Successive edits to a nanobody against a GFA family protein

The target was a GFA family protein from Phenylobacterium sp., or possibly one domain of it.

Target sequence: MKKTYHGSCHCQAVAFEVDLDLQAGTSKCDCSFCTKNRYWKAFAQAKDVRVLQGQDQLTDYQWGPKHLHLWFCKHCGARPYGTGELEELGGAFYAINLACLDDLAPEEWVAAPVFVMDGRHGEYEREADVRGHL

Starting nanobody, numbered sequentially along the chain: DVQLVESGGGLVQPGGSLRLSCAASGDTIKRYAMGWYRQAPGKQRELVATISTRGSTNYADSVKGRFTISRDNAKNTVYLQMNSLRPEDTAVYYCNAFLAYAFIVIENYWGQGTLVTVSS

In silico complex, binder last:
């Protein structure tokens, strides 16, 4: 069952809502980007996300093939979400940083299923062997 | 959308074997990575095995050498052969199909689960 969560960057310049069912699953990755940014995320289609303020306060980081917009707040540096676009998914989608959800209880967060990708080796369909540091 | 239905669970004595099946409908499994996860009472769901779109397999340490995941794309089915079963393998086993886009899981489907009980 989807639940509405409220998220923000640390300084509150960016605020949003998202409908997520965390029991459907979440992901971590040991690739360099996710490791450096502590990016534990959940996927949302654009129809389930409502950006309330501050999209213009986000800086766009992209690398490699530049398929994803990895946003961060220009004031406080927090990364509330990334975005991408795939026609197969009805267009735009979000990768929500769970750390930016203000009303996600710790017990609820740790209970969510997590797929930990072996991105260090470029194996996004494989679970990482070592994951305790993520 | 993909619907996944597990079967083959049951009661088995320690040292015994079971073969789980996961029948998919609604889409071909060919484009999805597939997996088996399990959840024992009072515990979180945990990885058992995955098999990539290209057939590469990955196992939790606790099941290596005892369990084998396989896929038959023509039959739209994924299997888990479980040998040398132990009481600690008792759990509900869930089939999973997922599609990754870089480090993001963009499609994720779960079955309803099948119960495996290992006891004398």
């Amino acid at each position: 069952m989807k639940k509405t969560y409220h998220g923000s960057c640390h300084c509150q310049a960016v605020a949003f809502e998202v409908d997520l069912d965390l029991q459907a699953g979440t992901s971590k990755c040991d690739c360099s980007f996710c490791t450096k940014n502590r990016y534990w995320k959940a996927f949302a289609q654009a129809k389930d996300v409502r950006v309330l303020q501050g999209q213009d306060q986000l800086t766009d980081y992209q690398w490699g093939p530049k398929h994803l917009h990895l946003w961060f707040c220009k004031h406080c540096g927090a990364r509330p979400y990334g975005t991408g676009e795939l026609e197969e998914l009805g267009g735009a989608f979000y990768a929500i940083n769970l750390a930016c959800l203000d009303d996600l209880a710790p017990e609820e967060w740790v209970a969510a299923p997590v797929f930990v990708m072996d991105g260090r080796h470029g194996e996004y369909e494989r679970e990482a062997d070592v994951r305790g540091h993520l | 959308d993909v619907q996944l239905v597990e079967s083959g669970g049951g009661l088995v004595q320690p040292g015994g074997s079971l073969r789980l099946s996961c029948a998919a409908s609604g889409d071909t499994i060919k484009r999805y990575a597939m997996g088996w996860y399990r959840q024992a009472p009072g515990k979180q769901r945990e990885l058992v095995a995955t098999i990539s779109t290209r057939g590469s397999t990955n196992y939790a340490d606790s099941v290596k050498g005892r369990f084998t995941i396989s896929r038959d794309n023509a039959k739209n089915t994924v299997y888990l052969q479980m040998n040398s079963l132990r009481p600690e393998d008792t759990a509900v086993y869930y089939c999973n199909a997922f599609l990754a886009y870089a480090f993001i899981v963009i499609e994720n489907y779960w079955g309803q689960g099948t119960l495996v009980t290992v006891s004398s």

Nothing was tested in the laboratory, and all structures and effects on binding were predicted by a model.

The first design put histidine in place of Ala33 in CDR1 and leucine in place of Ile106 in CDR3. The result was a large loss in predicted binding relative to the starting baseline. Ala33 had rested against the target's Glu125, and Ile106 against its Phe43 and Leu89. The variant could not be placed on the target with confidence. Histidine may have been too bulky beside Glu125, but neither edit was tested alone.

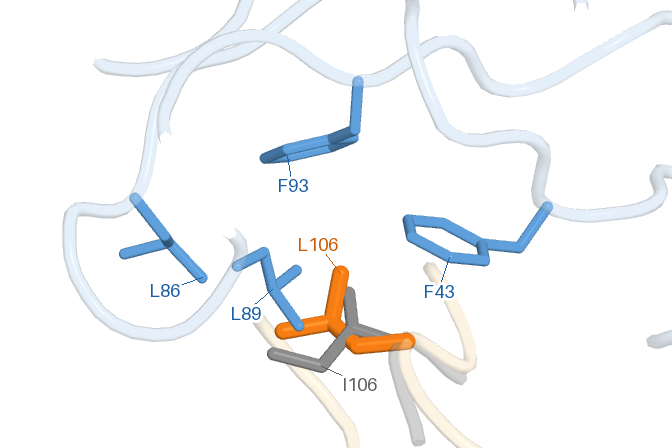
Leucine in place of Ile106 near target Phe43 and Leu89, with the old side chain gray, the new one orange and target residues blue. Dashes in these pictures mark polar contacts in a single prediction; the description keeps to bonds found in a majority of the models.

With asparagine in place of Phe98 and phenylalanine in place of Ile104, both in CDR3, the binder likely ranked far below the baseline. Asn98 kept contact with the target's Phe115 but not with its Glu125. Phe104 retained the target's Phe43, Leu68 and Ala95 and also reached Lys41 and Phe93. Its wider reach brought no net benefit, and the ring may have crowded a site suited to isoleucine.

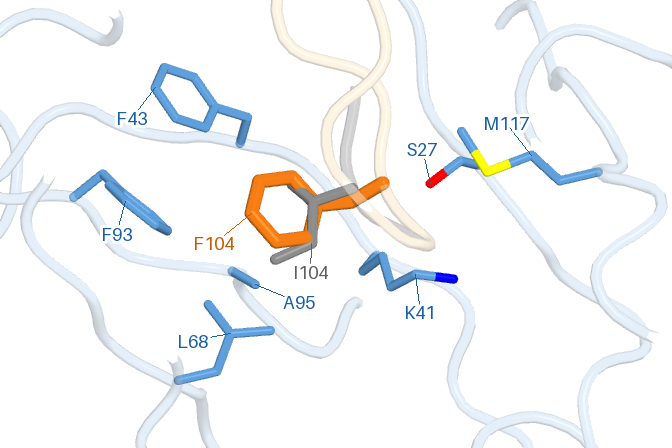
Phenylalanine in place of Ile104, with target Lys41, Phe43, Leu68, Phe93 and Ala95.

The next design had aspartate in place of Phe98, lysine in place of Phe103 and proline in place of Ile104. Its predicted affinity decreased sharply. No reliable complex emerged. Phe103 had filled a largely hydrophobic target pocket that included Phe33, Tyr39, Trp63, Leu68 and Leu70, with a backbone hydrogen bond to Lys41. Burying a charge there would probably be costly, while aspartate brought an acid near the target's Glu125 and proline restricted the loop.

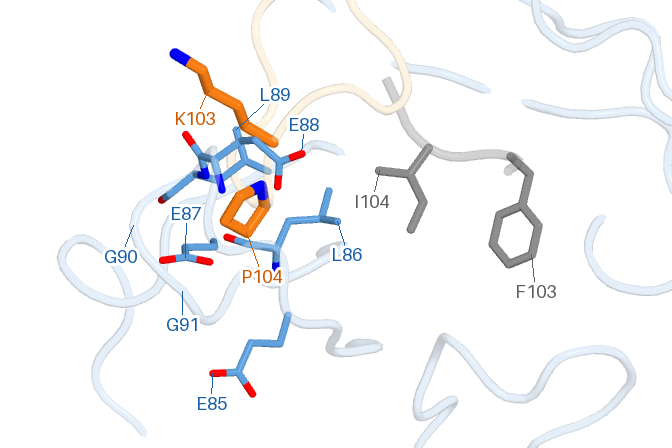
Lysine in place of Phe103 and proline in place of Ile104, with the variant laid onto the earlier design's pose and target Glu85 to Gly91 drawn.

For glycine in place of Ser52 in CDR2 and arginine in place of Tyr101 in CDR3, predicted binding was lower. Gly52 gave up most of the serine's contact with the target's Glu125. Tyr101 had hydrogen-bonded to the target's His67 and lain against His67, Leu68, Leu86 and Phe93. Arginine kept only Leu86 of these and formed a salt bridge with Glu88, apparently too little to offset the combined losses.

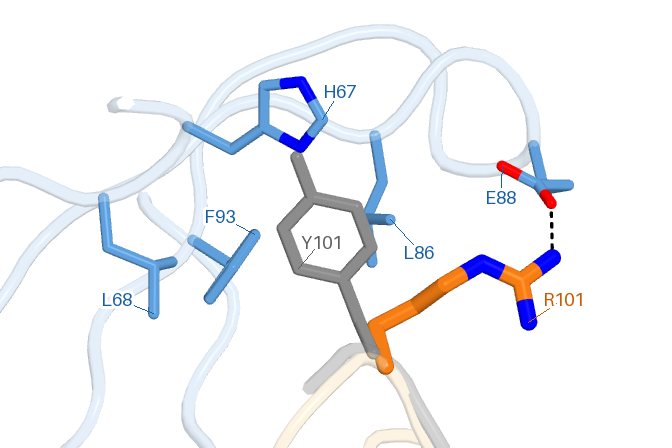
Arginine in place of Tyr101, with target His67, Leu68, Leu86, Glu88 and Phe93.

With valine in place of Ala100 and glutamate in place of Ala102, both in CDR3, predicted binding improved. Val100 added the target's Met117 to the existing contact with Tyr124. Ala102 had only grazed the target, whereas Glu102 hydrogen-bonded to its His67 and lay against Leu68. Both larger side chains seemed to use space that alanine had left empty, although the binder's Ile104 lost contact with target Phe43. This design became the baseline.

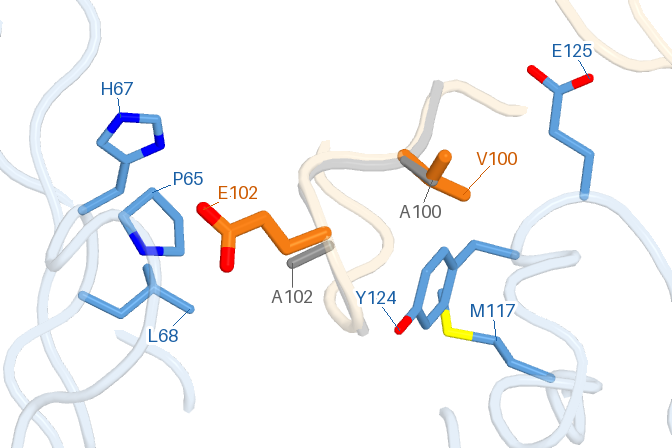
Glutamate in place of Ala102 and valine in place of Ala100, with target His67, Leu68, Met117 and Tyr124.

Given arginine in place of Val100, tyrosine in place of Phe103 and valine in place of Ile106, the complex was expected to form much less readily. Arg100 gained a salt bridge with the target's Glu125 but left Met117. Tyr103 lost the target's Phe33, Trp63 and Leu70, and its backbone hydrogen bond moved from Lys41 to Ser27, suggesting that the hydroxyl fitted the hydrophobic pocket poorly. Val106 kept the same partners as isoleucine.

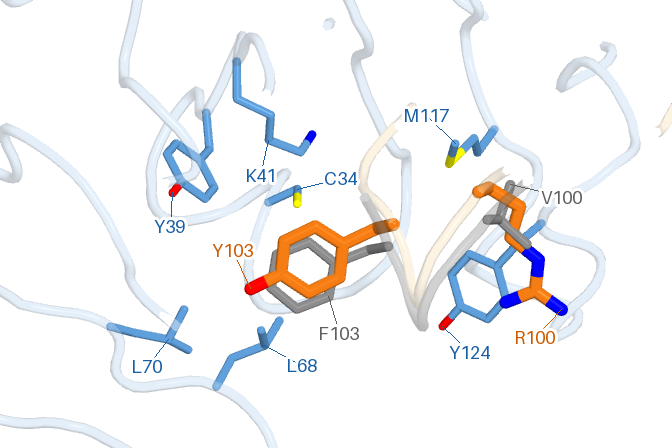
Tyrosine in place of Phe103 and arginine in place of Val100, with target Tyr39, Lys41, Leu70, Met117 and Tyr124.

Binding was next examined with valine in place of Glu102 and leucine in place of Ile106, and the prediction was a loss relative to the baseline. Val102 touched the target's Leu68 and Tyr124 but could not hydrogen-bond to His67. The framework residues Gln44 and Trp110 also lost their bonds to the target backbone. Leu106 still met target Phe43 and Leu89, so the missing polar contacts offered the likelier explanation.

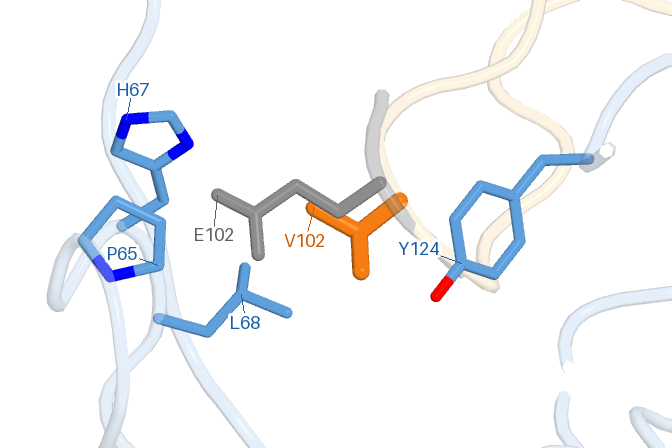
Valine in place of Glu102, with target Pro65, His67, Leu68 and Tyr124.

With alanine in place of Glu102 and proline in place of Val105 in CDR3, the binder likely ranked far below the baseline. Alanine gave up the hydrogen bond to the target's His67 and made only faint contact. Pro105 moved from the target's Met117 to Thr26, Ser27 and Lys41, and the same framework bonds disappeared. Proline lacks a backbone NH and restricts the chain, which may have suited this position beside a target strand poorly.

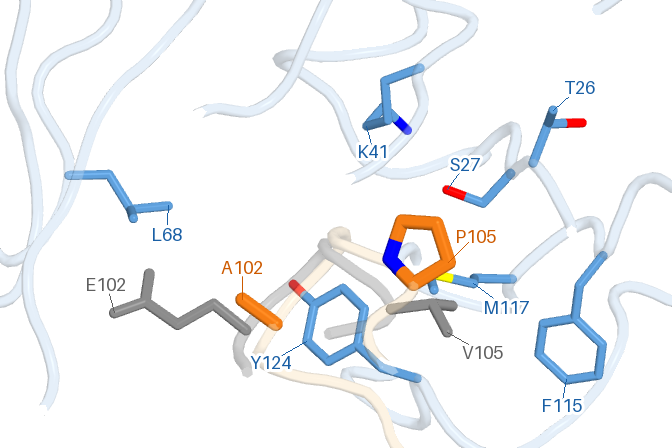
Proline in place of Val105 and alanine in place of Glu102, with target Thr26, Ser27, Lys41, Met117 and Tyr124.

The variant with arginine in place of Phe98 and leucine in place of Val105 showed increased predicted affinity. Arg98 preserved contact with the target's Phe115 and exchanged contact with Glu125 for a salt bridge with Glu127, a sensible match for this acidic stretch. Leu105 left target Met117, settled against Gly25, Thr26 and Phe115, and made a backbone hydrogen bond to Ser27. The binder's Gln44 and Asn58 lost bonds to the target backbone, but both edits were carried forward in the new baseline.

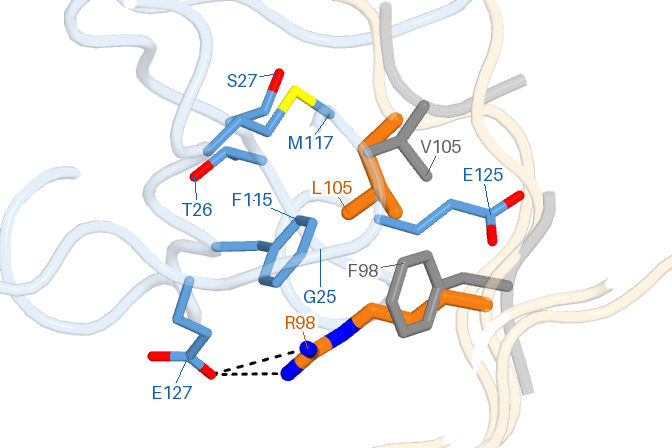
Leucine in place of Val105 and arginine in place of Phe98, with target Thr26, Ser27, Phe115 and Glu127.

For lysine in place of Ser56 and tyrosine in place of Asn58 in CDR2, together with aspartate in place of Asn108 in CDR3, predicted binding was higher. Ser56 had made no lasting contact, whereas the longer, positive Lys56 formed a salt bridge with the target's Glu123. Tyr58 shifted a hydrogen bond from target Arg126 to Glu123 while still lying against Arg126. Asp108 lost the bond to the backbone of target Ala24, and the binder's Arg31 gained one to the backbone of Glu88. Engaging Glu123 plausibly drove the gain, and all three edits entered the baseline.

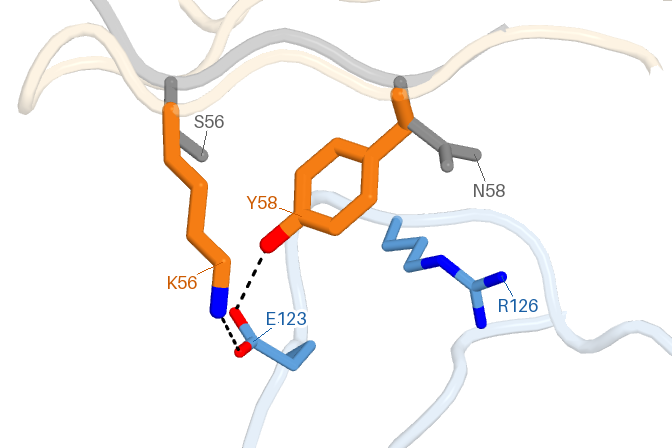
Tyrosine in place of Asn58 and lysine in place of Ser56, with target Glu123 and Arg126.

With asparagine in place of Thr53 in CDR2 and leucine in place of Asp108, predicted binding worsened greatly. Thr53 had held the target's Glu125 through backbone and side-chain hydrogen bonds as well as packing, and asparagine kept none of this. The salt bridge from binder Arg98 to target Glu127 also vanished. Leu108 found the target's Phe43 and Leu89, but this hydrophobic contact apparently could not make up for the weakened hold on the acidic stretch.

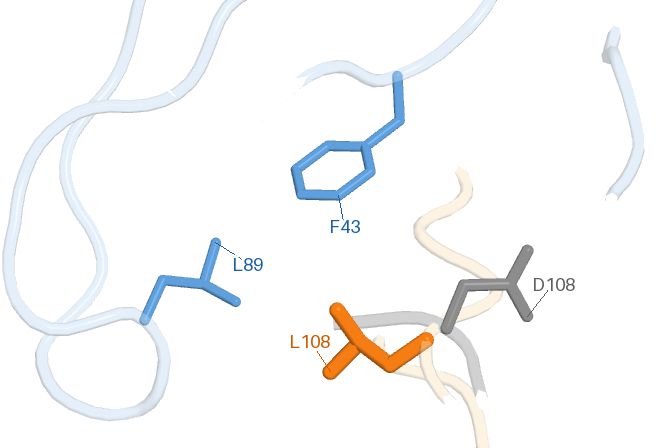
Leucine in place of Asp108 near target Phe43 and Leu89, with the old binder laid onto the new pose.

Given serine in place of Thr53 and isoleucine in place of Leu105, the complex was expected to form less readily. Serine kept the hydrogen bonds to the target's Glu125 but, lacking threonine's methyl group, no longer packed against it. Ile105 retained the backbone bond to target Ser27 while trading contact with Gly25 for contact with Ser27. The binder's Arg31 also lost its bond to target Glu88. Side-chain shape thus seemed to matter even where the edited residues kept their hydrogen bonds.

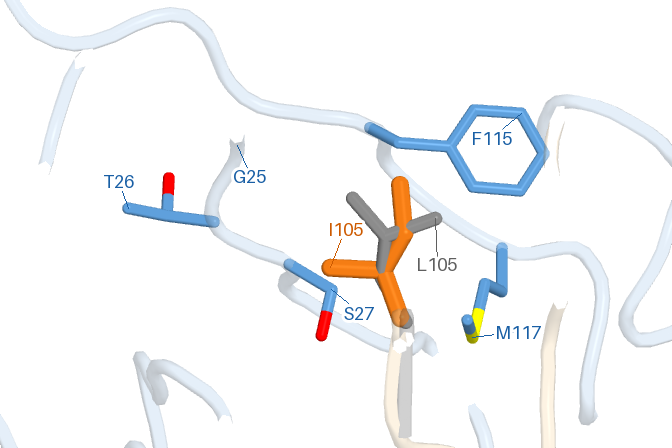
Isoleucine in place of Leu105, with target Gly25, Thr26, Ser27 and Phe115.

Another design carried tryptophan in place of Phe103 and lysine in place of Ile106, and the result was a predicted loss in binding relative to the baseline. Trp103 kept most of the pocket contacts but lost the target's Trp63, and the binder's Tyr101 lost target Leu68 and Phe93. Lys106 still lay against the target's Phe43 and Leu89. The larger ring may have disturbed the loop, or the charge may have sat poorly on a hydrophobic patch.

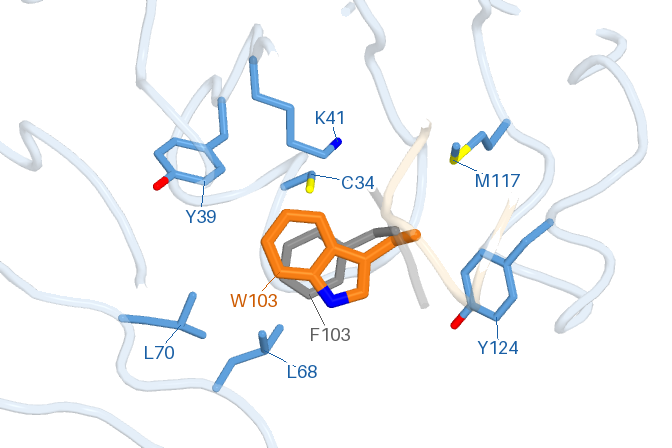
Tryptophan in place of Phe103, with target Cys34, Tyr39, Lys41, Leu68, Leu70 and Tyr124.

With tryptophan in place of Arg98, tryptophan in place of Tyr101 and phenylalanine in place of Glu102, the binder likely ranked far below the baseline. The model found no dependable binding arrangement. The edits removed the groups that had formed the salt bridge with the target's Glu127 and the hydrogen bonds to its His67. They also added considerable bulk to a short stretch of CDR3, and their separate effects could not be resolved.

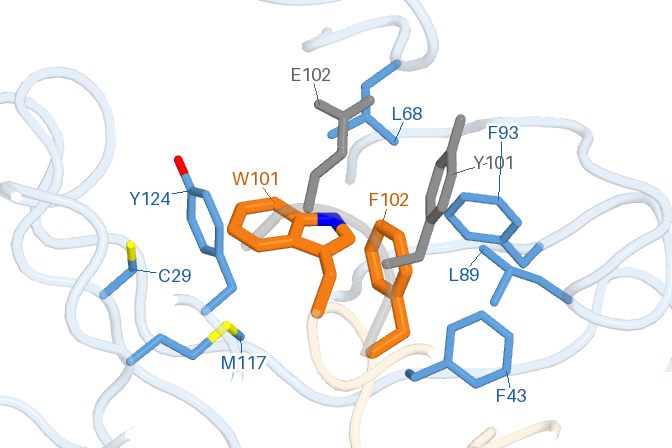
Tryptophan in place of Tyr101 and phenylalanine in place of Glu102, with target Phe43, Leu68, Phe93 and Tyr124.

For the variant with phenylalanine in place of Tyr101 and leucine in place of Phe103, predicted affinity was roughly maintained. Phe101 lost the hydrogen bond to the target's His67 but kept all the packing, suggesting that the ring mattered more than the hydroxyl. Leu103 retained the backbone bond to target Lys41 and contact with Cys34, Tyr39, Leu68 and Tyr124, while losing Cys29, Phe33, Trp63 and Leu70. A smaller nonpolar residue therefore seemed tolerable in this pocket. The baseline was kept.

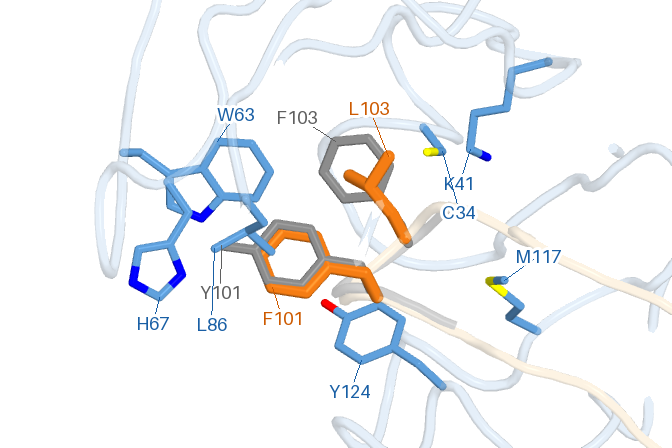
Leucine in place of Phe103 and phenylalanine in place of Tyr101, with target Cys34, Lys41, Trp63, His67 and Leu86.

For asparagine in place of Tyr58, phenylalanine in place of Val100 and tryptophan in place of Tyr101, predicted binding was lower. Asn58 lost the hydrogen bond to the target's Glu123 and only brushed Arg126, and the framework residues Tyr37 and Leu47 stopped packing against target Glu127. Phe100 added target Phe115, while Trp101 kept the tyrosine's packing without its bond to His67. The extra bulk in CDR3 did not appear to compensate for the weaker contact outside it.

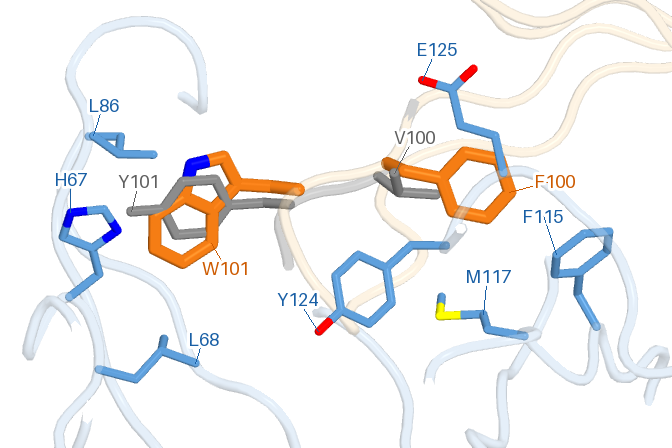
Tryptophan in place of Tyr101 and phenylalanine in place of Val100, with target His67, Leu86, Phe115, Met117 and Tyr124.

With glycine in place of Tyr101 and phenylalanine in place of Ile104, predicted binding worsened. Glycine vacated the target patch formed by His67, Leu68, Leu86, Leu89 and Phe93, and the binder's Glu102 also lost its bond to His67. Phe104 reached the target's Lys41 and Phe93 but left Ala95. Removing the ring at position 101 was a plausible cause, although Phe104 had also appeared in an earlier weaker design.

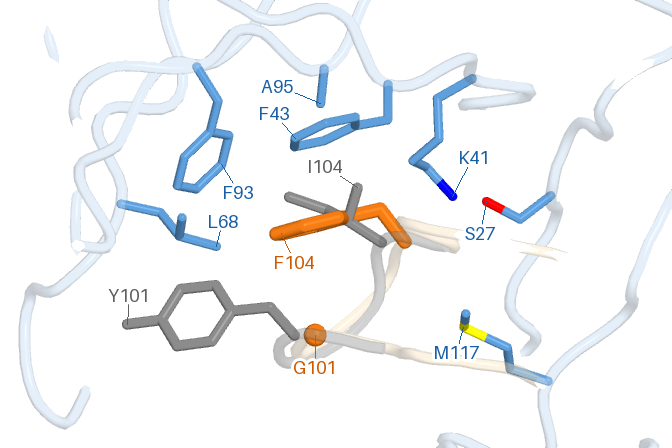
Phenylalanine in place of Ile104 and glycine in place of Tyr101, with target Lys41, Phe43, Leu68, Phe93 and Ala95.

Given methionine in place of Tyr58, methionine in place of Arg98 and tyrosine in place of Leu105, the complex was expected to form much less readily. The methionines kept packing contacts but could not supply the hydrogen bond to the target's Glu123 or the salt bridge with Glu127. The binder's Tyr37 and Leu47 also let go of Glu127. Tyr105 added a hydrogen bond to the backbone of target Ala24, apparently a poor exchange for those losses.

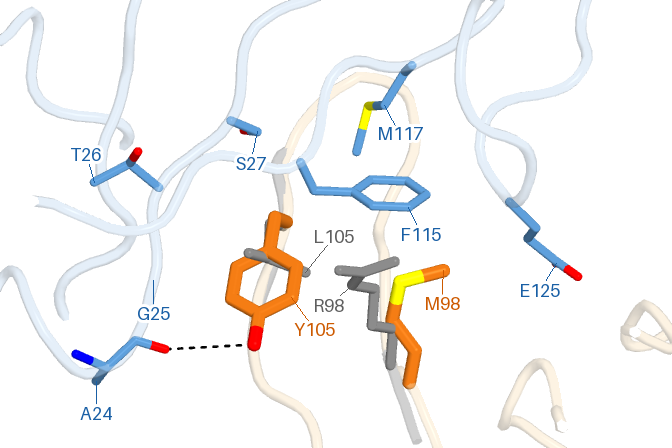
Tyrosine in place of Leu105 and methionine in place of Arg98, with target Ala24, Ser27, Phe115 and Glu125.

The best design overall was the baseline carrying Lys56, Tyr58, Arg98, Val100, Glu102, Leu105 and Asp108. It was predicted to bind far better than the starting nanobody, with a confidently modelled interface.

Final sequence: DVQLVESGGGLVQPGGSLRLSCAASGDTIKRYAMGWYRQAPGKQRELVATISTRGKTYYADSVKGRFTISRDNAKNTVYLQMNSLRPEDTAVYYCNARLVYEFILIEDYWGQGTLVTVSS

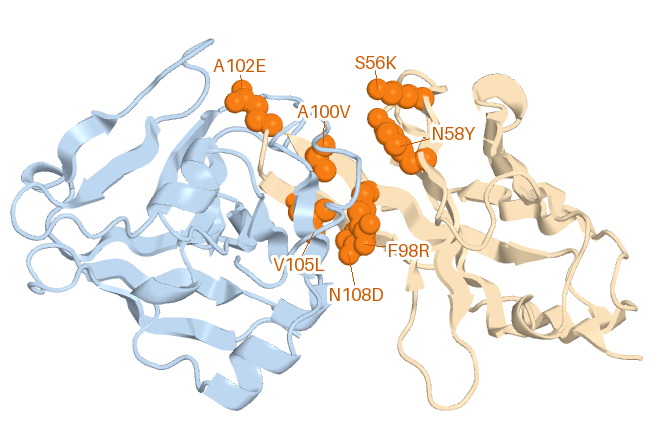
The whole final complex, with the target pale blue, the binder pale orange and the side chains that differ from the start as orange spheres.

The predictions favored a largely hydrophobic CDR3 core, although edits always came in groups and each preference remained an inference. Binder position 103 suited phenylalanine, or leucine, in the target pocket around Tyr39 and Leu68. Position 101 suited tyrosine or phenylalanine against the target's Leu86 and Phe93, with Glu102 bonding to His67. Medium-sized aliphatic residues fared best around them: Val100, Ile104, Ile106, and Leu105 with its backbone bond to target Ser27.

The predictions also favored positive charges and hydrogen-bond donors along the target's acidic stretch. The binder's Lys56 and Tyr58 served Glu123, Thr53 held Glu125 with the small Ala33 alongside, and Arg98 and Tyr37 served Glu127. Designs that gave up these contacts were disfavored, as were those with proline at 104 or 105, lysine, tyrosine or tryptophan at 103, or larger side chains at 100 or 104. A new salt bridge or broader packing did not by itself raise predicted binding when established contacts were lost with it.